Client: The residue that catches my eye on this target is a tryptophan close to the start of the chain, a large aromatic side chain that a binder might use. The target is a CARD domain-containing protein from Caenogastropoda, a group of snails, and the sequence may be one domain of it. These are the two chains.

Target sequence: MAGTGVWIRLLERHRARLTKDPDMNRVVPKLIKRGFFSNVEERQLASVPDASERTDLVLDKLSRDPDAFRGFCMTLEECAPHLLTELLFDRGGKNSFTF

Starting binder, a nanobody: DVQLVESGGGLVQAGGSLRLSCAASGFTFGSPAMYWGRQAPGKGREWVSGISSSGRNPAYASSVKGRFTISRDNAKNTLYLQMNNLKPEDTALYYCVKIDIYWNKDGGLDGIPIYWGQGTQVTVSS

A model of the two together, with the target as the first chain:
Amino acid sequence: MAGTGVWIRLLERHRARLTKDPDMNRVVPKLIKRGFFSNVEERQLASVPDASERTDLVLDKLSRDPDAFRGFCMTLEECAPHLLTELLFDRGGKNSFTF
Amino acid sequence: DVQLVESGGGLVQAGGSLRLSCAASGFTFGSPAMYWGRQAPGKGREWVSGISSSGRNPAYASSVKGRFTISRDNAKNTLYLQMNNLKPEDTALYYCVKIDIYWNKDGGLDGIPIYWGQGTQVTVSS
């Protein structure tokens, strides 16, 4: 099974930006509350003091779990819609989820 | 069916102001984020502004930040864009935008359709 869908490539292109973006400090807690993370995964995240490193681990989960990626997009709509548009429609990129 | 109907465009001199409105129907307006986009003559479509479902988290393209204000009235199913200190480079057809994400029956990502209204023309004379 290929784990490298279009959204995975979009996440990798934007990883550095997302891990450093302070709006992710608002996004990550809301995403975790949606219930896509196991108790083990939540404990792992809670043990990491650095916000950028926590975000980096969250992005790893999104790359592996399409339901978690769906939750991420919904969370961006709720509290950081500009990140959703940058992720999906970067002006220089050709990576869009058109049917 | 999703319908997005923009109004409030017109001809204005540089430095002037306009307020755009978008009447939305065919979906639960308060559920998605909403956006404004624009297309200048001979150019591609560009993102201008977005606002979270509650209206509490606006965001702006760098070219309009500080001059434009996005807002929404979820009770009236209406999205707004207050445009101040308009410049000739703001001349464009302005669109109300809704982005959907479709998930296939197996839970994977199926598509991300974008709904654009008909647009309202903003022309800024120098």

Consultant: That tryptophan is Trp7, and whether a binder reaches it is worth watching. Residues are numbered sequentially along each chain, not by an antibody scheme. Every verdict on binding here comes from a computed score for a modelled interface; the structures are computed too, and nothing is measured. For the starting nanobody, the model finds no placement on the target that can be trusted.

Client: Take S54D first, in CDR2. What does a negative charge do there?

Consultant: Ser54 has no reliable contacts to compare, because the starting placement is unsettled. The design scores above the start in the predictions, so Asp54 is carried forward. Asp54 only grazes the target's Glu78. Two acids side by side should not attract, so the contacts don't explain the gain.

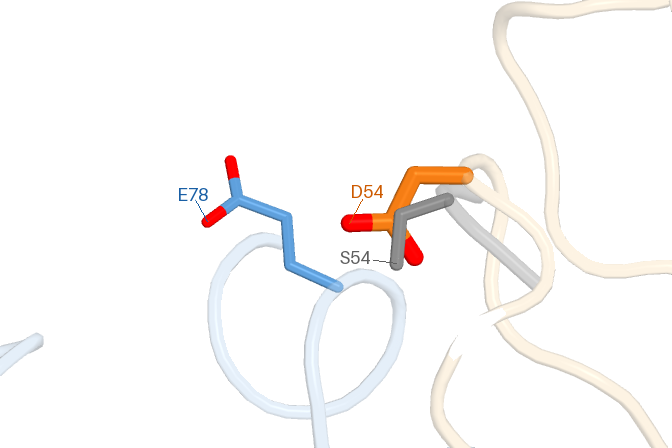
Close-up of S54D, with the old side chain in gray, the new one in orange and the target's Glu78 in blue. Here and below, any dashes link polar atoms that lie close in one sampled model; the text counts only contacts that most of the models share.

Client: Next is K105F, in CDR3. Lysine is long and charged, phenylalanine flat and greasy.

Consultant: Lys105 has no lasting contact with the target. The change is predicted to be strongly beneficial, and Phe105 joins the parent. It now sits against the target's Trp7, Pro66, Phe69 and Arg70. An aromatic ring probably suits this largely greasy patch better than a charged chain does. Nearby, the binder's Ile101 gains a backbone hydrogen bond to Arg70 and contact with Met74, while Trp103 gives up its packing against Arg70 and Cys73.

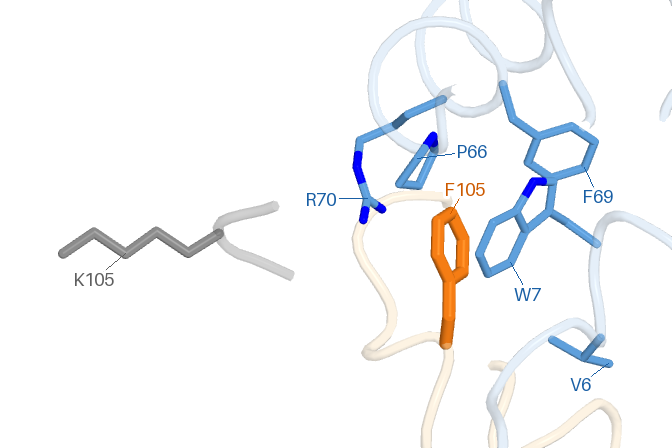
Close-up of K105F, the old binder laid onto the new pose, with target residues Val6, Trp7, Pro66, Phe69 and Arg70.

Client: Now four CDR3 changes together: I101V, F105V, G108S and D110F.

Consultant: In the parent, Ile101 bonds to Arg70 through its backbone and lies against Cys73, Met74 and Glu77. Phe105 covers the Trp7 patch, Gly108 grazes Val6, and Asp110 grazes Asn95. The set is predicted to bind far more weakly, and the parent stands. The model no longer settles on a placement, so there are no new contacts to read. Valine's smaller, non-aromatic side chain at 105 may contribute, but the four changes can't be separated.

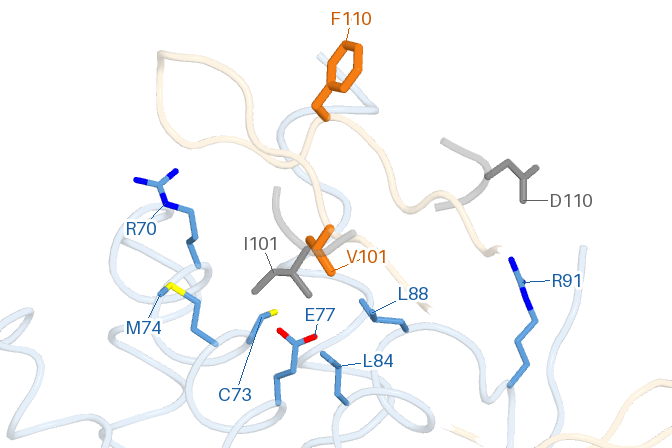
Close-up of I101V and D110F, with target residues Arg70, Cys73, Met74, Glu77, Leu84, Leu88 and Arg91.

Client: What about I114A, near the end of CDR3?

Consultant: Ile114 rests against the target's Phe89 and Asn95. Trimming it is predicted to be deleterious, so isoleucine stays. Ala114 keeps no steady contact, and the binder's Tyr35 loses its hydrogen bond to the backbone of Pro81. The likely reason is size: alanine is too short to fill the space.

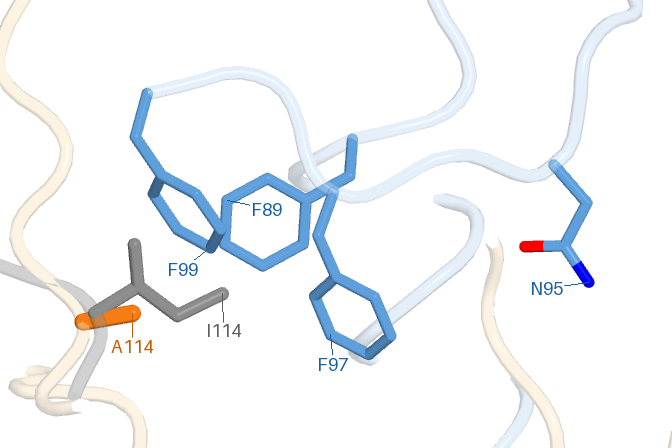
Close-up of I114A, with target residues Phe89, Asn95, Phe97 and Phe99.

Client: Another group: P32H in CDR1, N57S in CDR2, and D106N and L109F in CDR3.

Consultant: Pro32 brushes Glu77, Asn57 lies against Cys79, Asp106 brushes Ala2, and Leu109 packs with Val6 and Leu10. This design is expected to reduce affinity greatly, and none of it is kept. The binder shifts on the target. Phe109 keeps only a light touch on Val6, Ser57 only light ones on Cys79 and Pro81, and Tyr35 loses its bond to Pro81. The larger ring at 109 may not fit where leucine did, though no single change can be blamed.

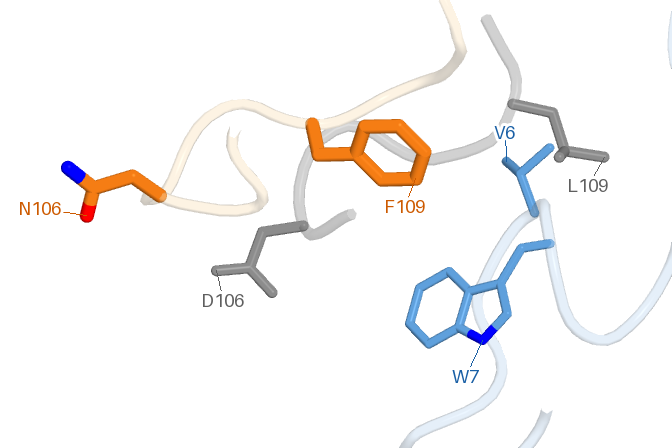
Close-up of L109F and D106N, the old binder laid onto the new pose, with target residues Val6 and Trp7.

Client: G108F puts a second aromatic ring close to Phe105. Does it help?

Consultant: Gly108 has only a faint contact with Val6. The design scores far below the parent in the predictions, and glycine is retained. Phe108 does reach Trp7 and Phe69, yet Tyr35 loses its bond to Pro81 and Ser53 loses its backbone pairing with Glu77. Perhaps the bulk costs more elsewhere than the ring earns.

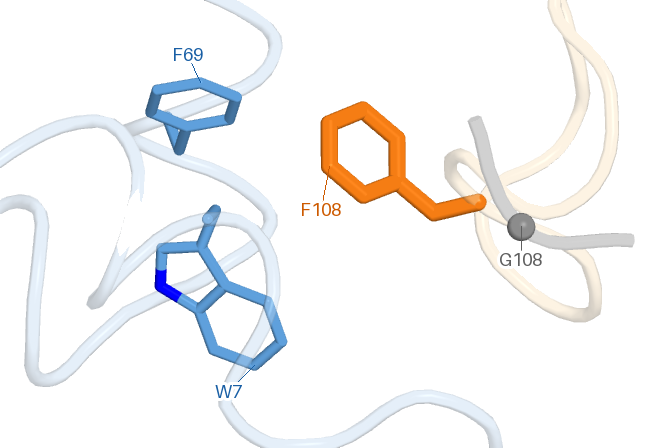
Close-up of G108F, the old binder laid onto the new pose, with target residues Trp7 and Phe69.

Client: D110V swaps a charge for a small greasy side chain.

Consultant: Asp110 touches Asn95 only lightly. Even so, the change is predicted to be strongly deleterious, and Asp110 remains. Val110 has no steady contact, the binder shifts, and the bonds from Tyr35 to Pro81 and from Ser53 to Glu77 are gone. Such a light contact can't explain so large a drop; losing the charge may matter in some other way.

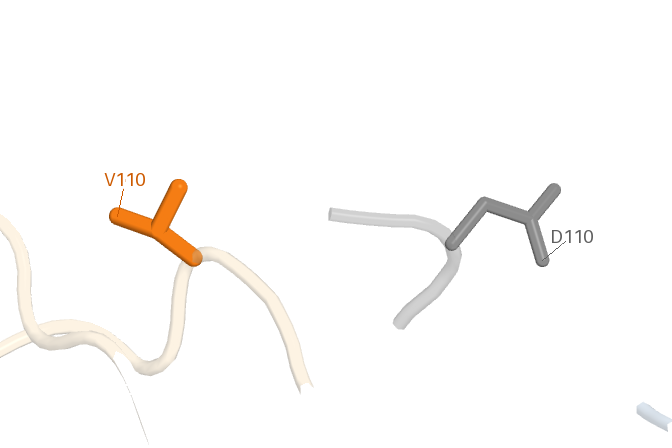
Close-up of D110V, the old binder laid onto the new pose, with no target residue close enough to be drawn.

Client: And I112A, also in CDR3?

Consultant: Ile112 packs against the target's Leu88 and Phe89. The alanine version is predicted to bind much more weakly, so the parent is unchanged. Ala112 has no steady contact, which fits the loss of greasy surface.

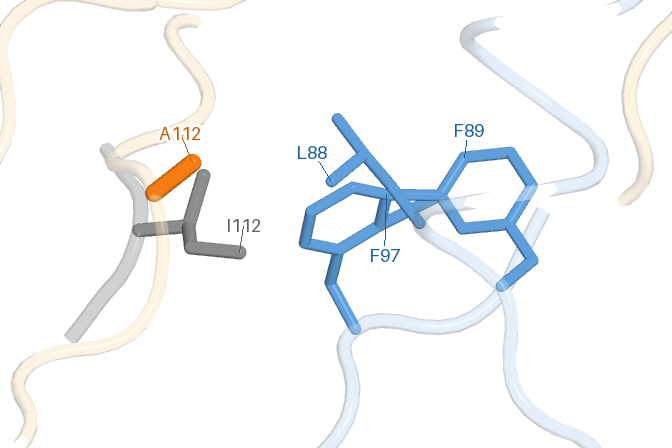
Close-up of I112A, with target residues Leu88, Phe89 and Phe97.

Client: Turn to CDR2 and S53H.

Consultant: Ser53 pairs backbone to backbone with Glu77. Histidine is predicted to weaken binding, and serine stays. That pairing disappears, leaving His53 with a slight touch on Glu78, and the bonds from Tyr35 to Pro81 and from Ile101 to Arg70 go too. The bulkier ring may keep the loop from sitting as close.

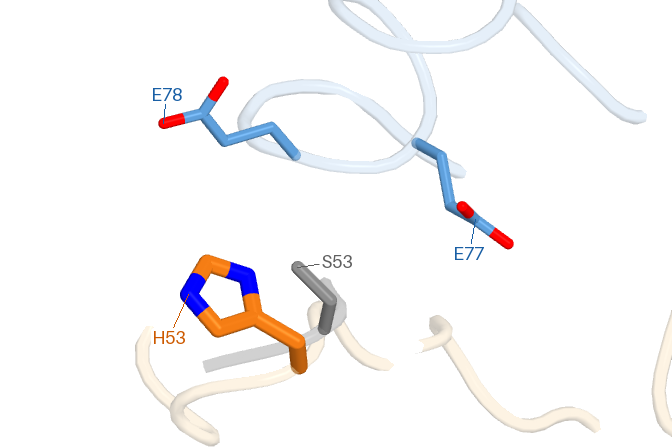
Close-up of S53H, with target residues Glu77 and Glu78.

Client: Four more at once: A33P in CDR1, with F105Y, L109Y and I114L in CDR3.

Consultant: Ala33 makes a backbone hydrogen bond to Glu77 and packs on it. Phe105 covers the Trp7 patch, Leu109 meets Val6 and Leu10, and Ile114 meets Phe89 and Asn95. The combination scores far below the parent in the predictions and is dropped. Its placement is no longer trustworthy, so no new contacts can be read. Proline stiffens a backbone, which could disturb position 33, but the blame can't be assigned.

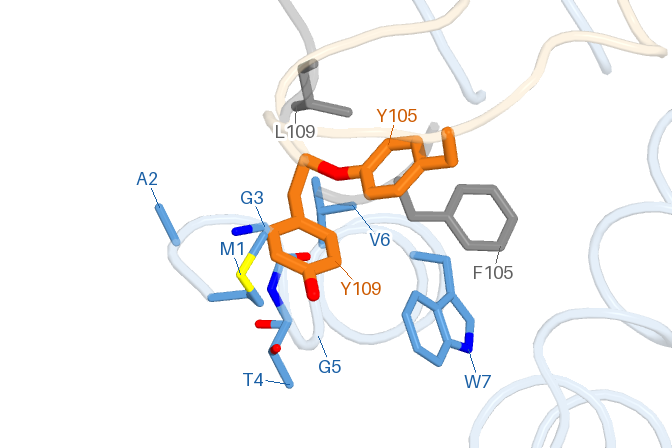
Close-up of L109Y and F105Y, the variant laid onto the earlier design's pose, with target residues Met1, Ala2, Gly3, Thr4, Gly5, Val6 and Trp7.

Client: G108N tries a polar side chain at the glycine.

Consultant: The starting point is again that faint contact with Val6. Asparagine is expected to reduce affinity, though less severely than phenylalanine there, and Gly108 stays. Asn108 holds no steady contact. A polar group gains little beside greasy Val6, and any side chain takes up room that glycine leaves free.

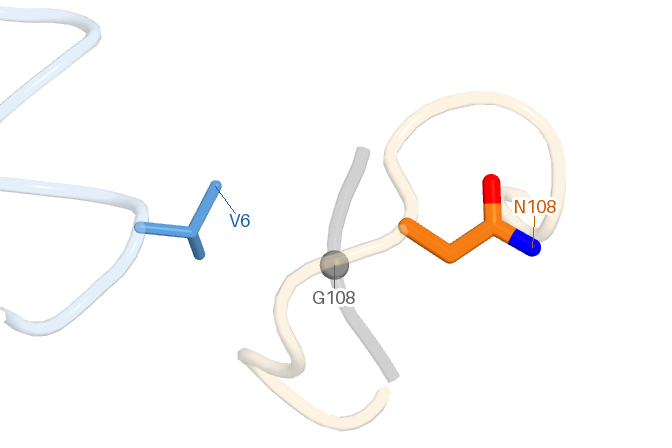
Close-up of G108N, with the target's Val6.

Client: Now P32Y, N57S, D106S and L109Y together.

Consultant: The old residues touch Glu77, Cys79, Ala2, and the Val6 and Leu10 pair, in that order. Binding is predicted to be far weaker, and the parent carries on as it was. The model can't place this variant reliably, so the contacts give no reason and no one change can be singled out.

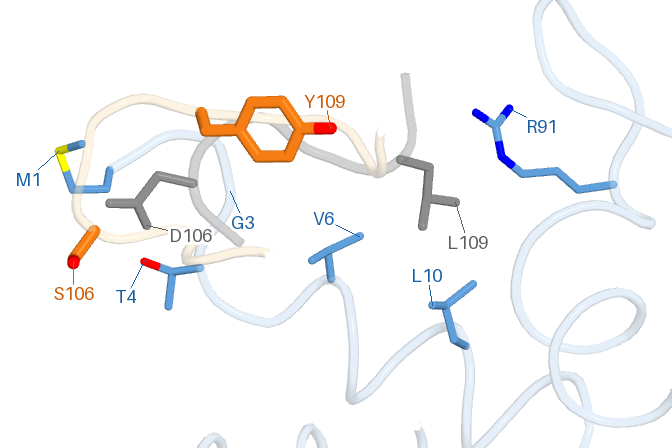
Close-up of L109Y and D106S, the variant laid onto the earlier design's pose, with target residues Met1, Gly3, Thr4, Val6, Leu10 and Arg91.

Client: The next set spans three loops: P32H, G50L, W103Q and D110Y.

Consultant: Pro32 brushes Glu77, Gly50 brushes Pro81, and Asp110 brushes Asn95. Trp103 bonds to Arg70 through its backbone and packs on Leu88. The set is predicted to be heavily deleterious, and all four are rejected. The placement is lost again. Replacing tryptophan with polar glutamine gives up greasy surface, which may be part of it.

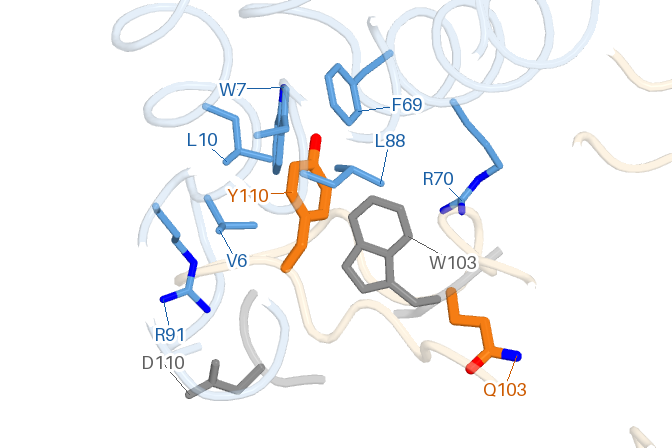
Close-up of D110Y and W103Q, the variant laid onto the earlier design's pose, with target residues Val6, Trp7, Leu10, Phe69, Arg70, Leu88 and Arg91.

Client: Then S53T, W103F, L109N and I112A, all in one design.

Consultant: Ser53 pairs with Glu77, Trp103 holds Arg70 and Leu88, Leu109 meets Val6 and Leu10, and Ile112 meets Leu88 and Phe89. Together the changes are predicted to enhance affinity greatly, and all four enter the parent. Thr53 keeps the backbone pairing and adds contact with Glu77 and Glu78, plausibly through its extra methyl group. Phe103 and Asn109 have no steady contact, and Ala112 only skims Leu88 and Phe89. So the contacts explain little of the gain, and it belongs to the set. I112A alone is predicted to hurt the earlier parent.

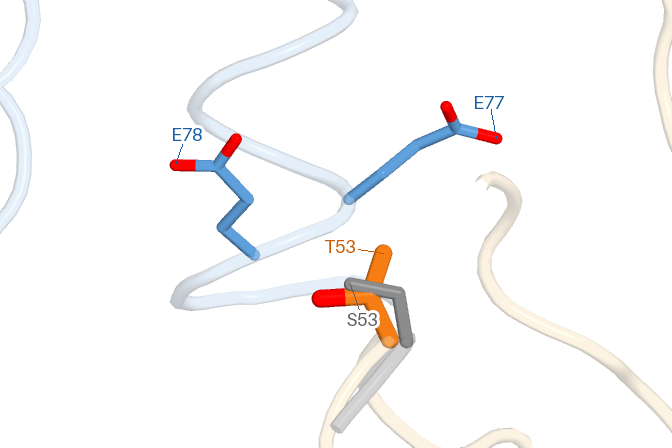
Close-up of S53T, with target residues Glu77 and Glu78.

Client: D110V again, this time on the new parent.

Consultant: Asp110 now has no steady contact at all. Still, the valine design is predicted to bind far more weakly, and Asp110 stays. Val110 lightly meets Val6 and Trp7, and Phe103 gains Phe69 and Arg70, but Trp47 loses its hydrogen bond to Thr85 and Ile101 leaves Met74. Loss of the charge fits both backgrounds, though the contacts don't show how.

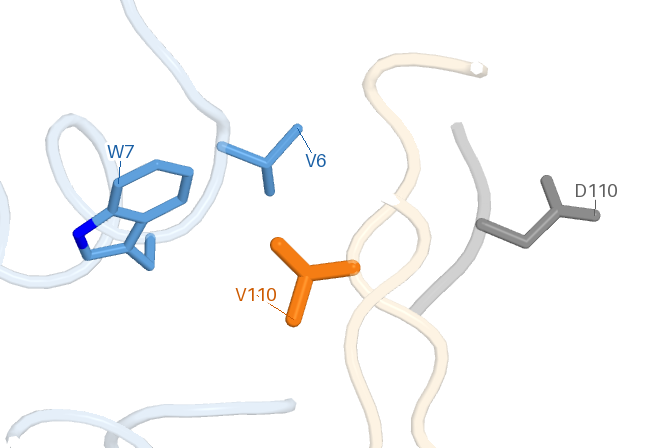
Close-up of D110V, the old binder laid onto the new pose, with target residues Val6 and Trp7.

Client: Last, P32H, S52G and N57S, with F105R.

Consultant: Pro32 brushes Glu77, Ser52 packs on Glu78 and Pro81, Asn57 on Cys79, and Phe105 on Trp7 and Phe69. The design scores far below the parent in the predictions, and nothing is adopted. Arg105 forms a salt bridge with Asp67 and Ser57 a hydrogen bond to Arg26, yet Gly52 keeps only slight contacts. The new charge pair may not repay the lost aromatic contact, but the changes came together.

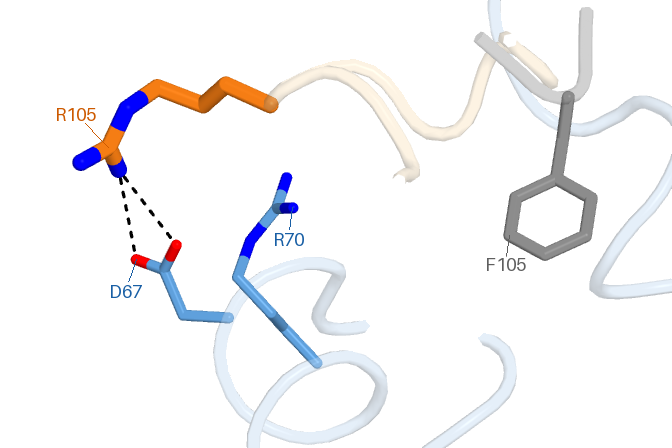
Close-up of F105R, the old binder laid onto the new pose, with target residues Asp67 and Arg70.

Client: Which design is best overall?

Consultant: The one carrying S53T, S54D, W103F, K105F, L109N and I112A. It is predicted to bind far more tightly than the start, with a confident modelled interface.

Best design: DVQLVESGGGLVQAGGSLRLSCAASGFTFGSPAMYWGRQAPGKGREWVSGISTDGRNPAYASSVKGRFTISRDNAKNTLYLQMNNLKPEDTALYYCVKIDIYFNFDGGNDGAPIYWGQGTQVTVSS

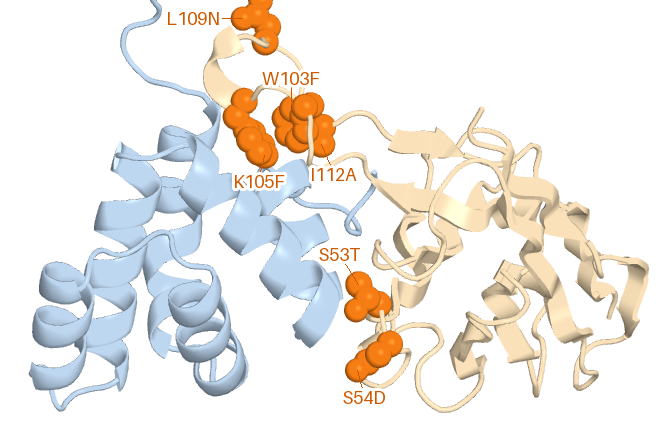
The whole complex, target in pale blue and binder in pale orange, with the side chains that differ from the start as orange spheres.

Client: So what does this target want from a binder?

Consultant: The predictions favor a greasy, aromatic core with well-placed backbone bonds around it. Position 105 wants phenylalanine, against Trp7 and Phe69; arginine, valine and tyrosine there all appear in losing sets, though never alone. Ile101 covers Cys73, Met74 and Glu77, and Ile99 and Ile114 meet Phe89. Trimming 114 to alanine is predicted to hurt. In the framework, Trp47 spans His82, Thr85, Phe97 and Phe99.

Along the other edge, Ala33 and residue 53 bond to Glu77, and Tyr35 bonds to the backbone of Pro81. Position 53 wants a small side chain such as serine or threonine, not histidine. Asp54 is favored for reasons the contacts don't show.

The predictions warn against any side chain at Gly108 and against greasy replacements for Asp110, even where they add contacts. Changes at Pro32 and Asn57 appear only in losing groups, so their own effects are unknown. Position 112 depends on its surroundings: alanine is predicted to hurt alone, yet it belongs to the best set.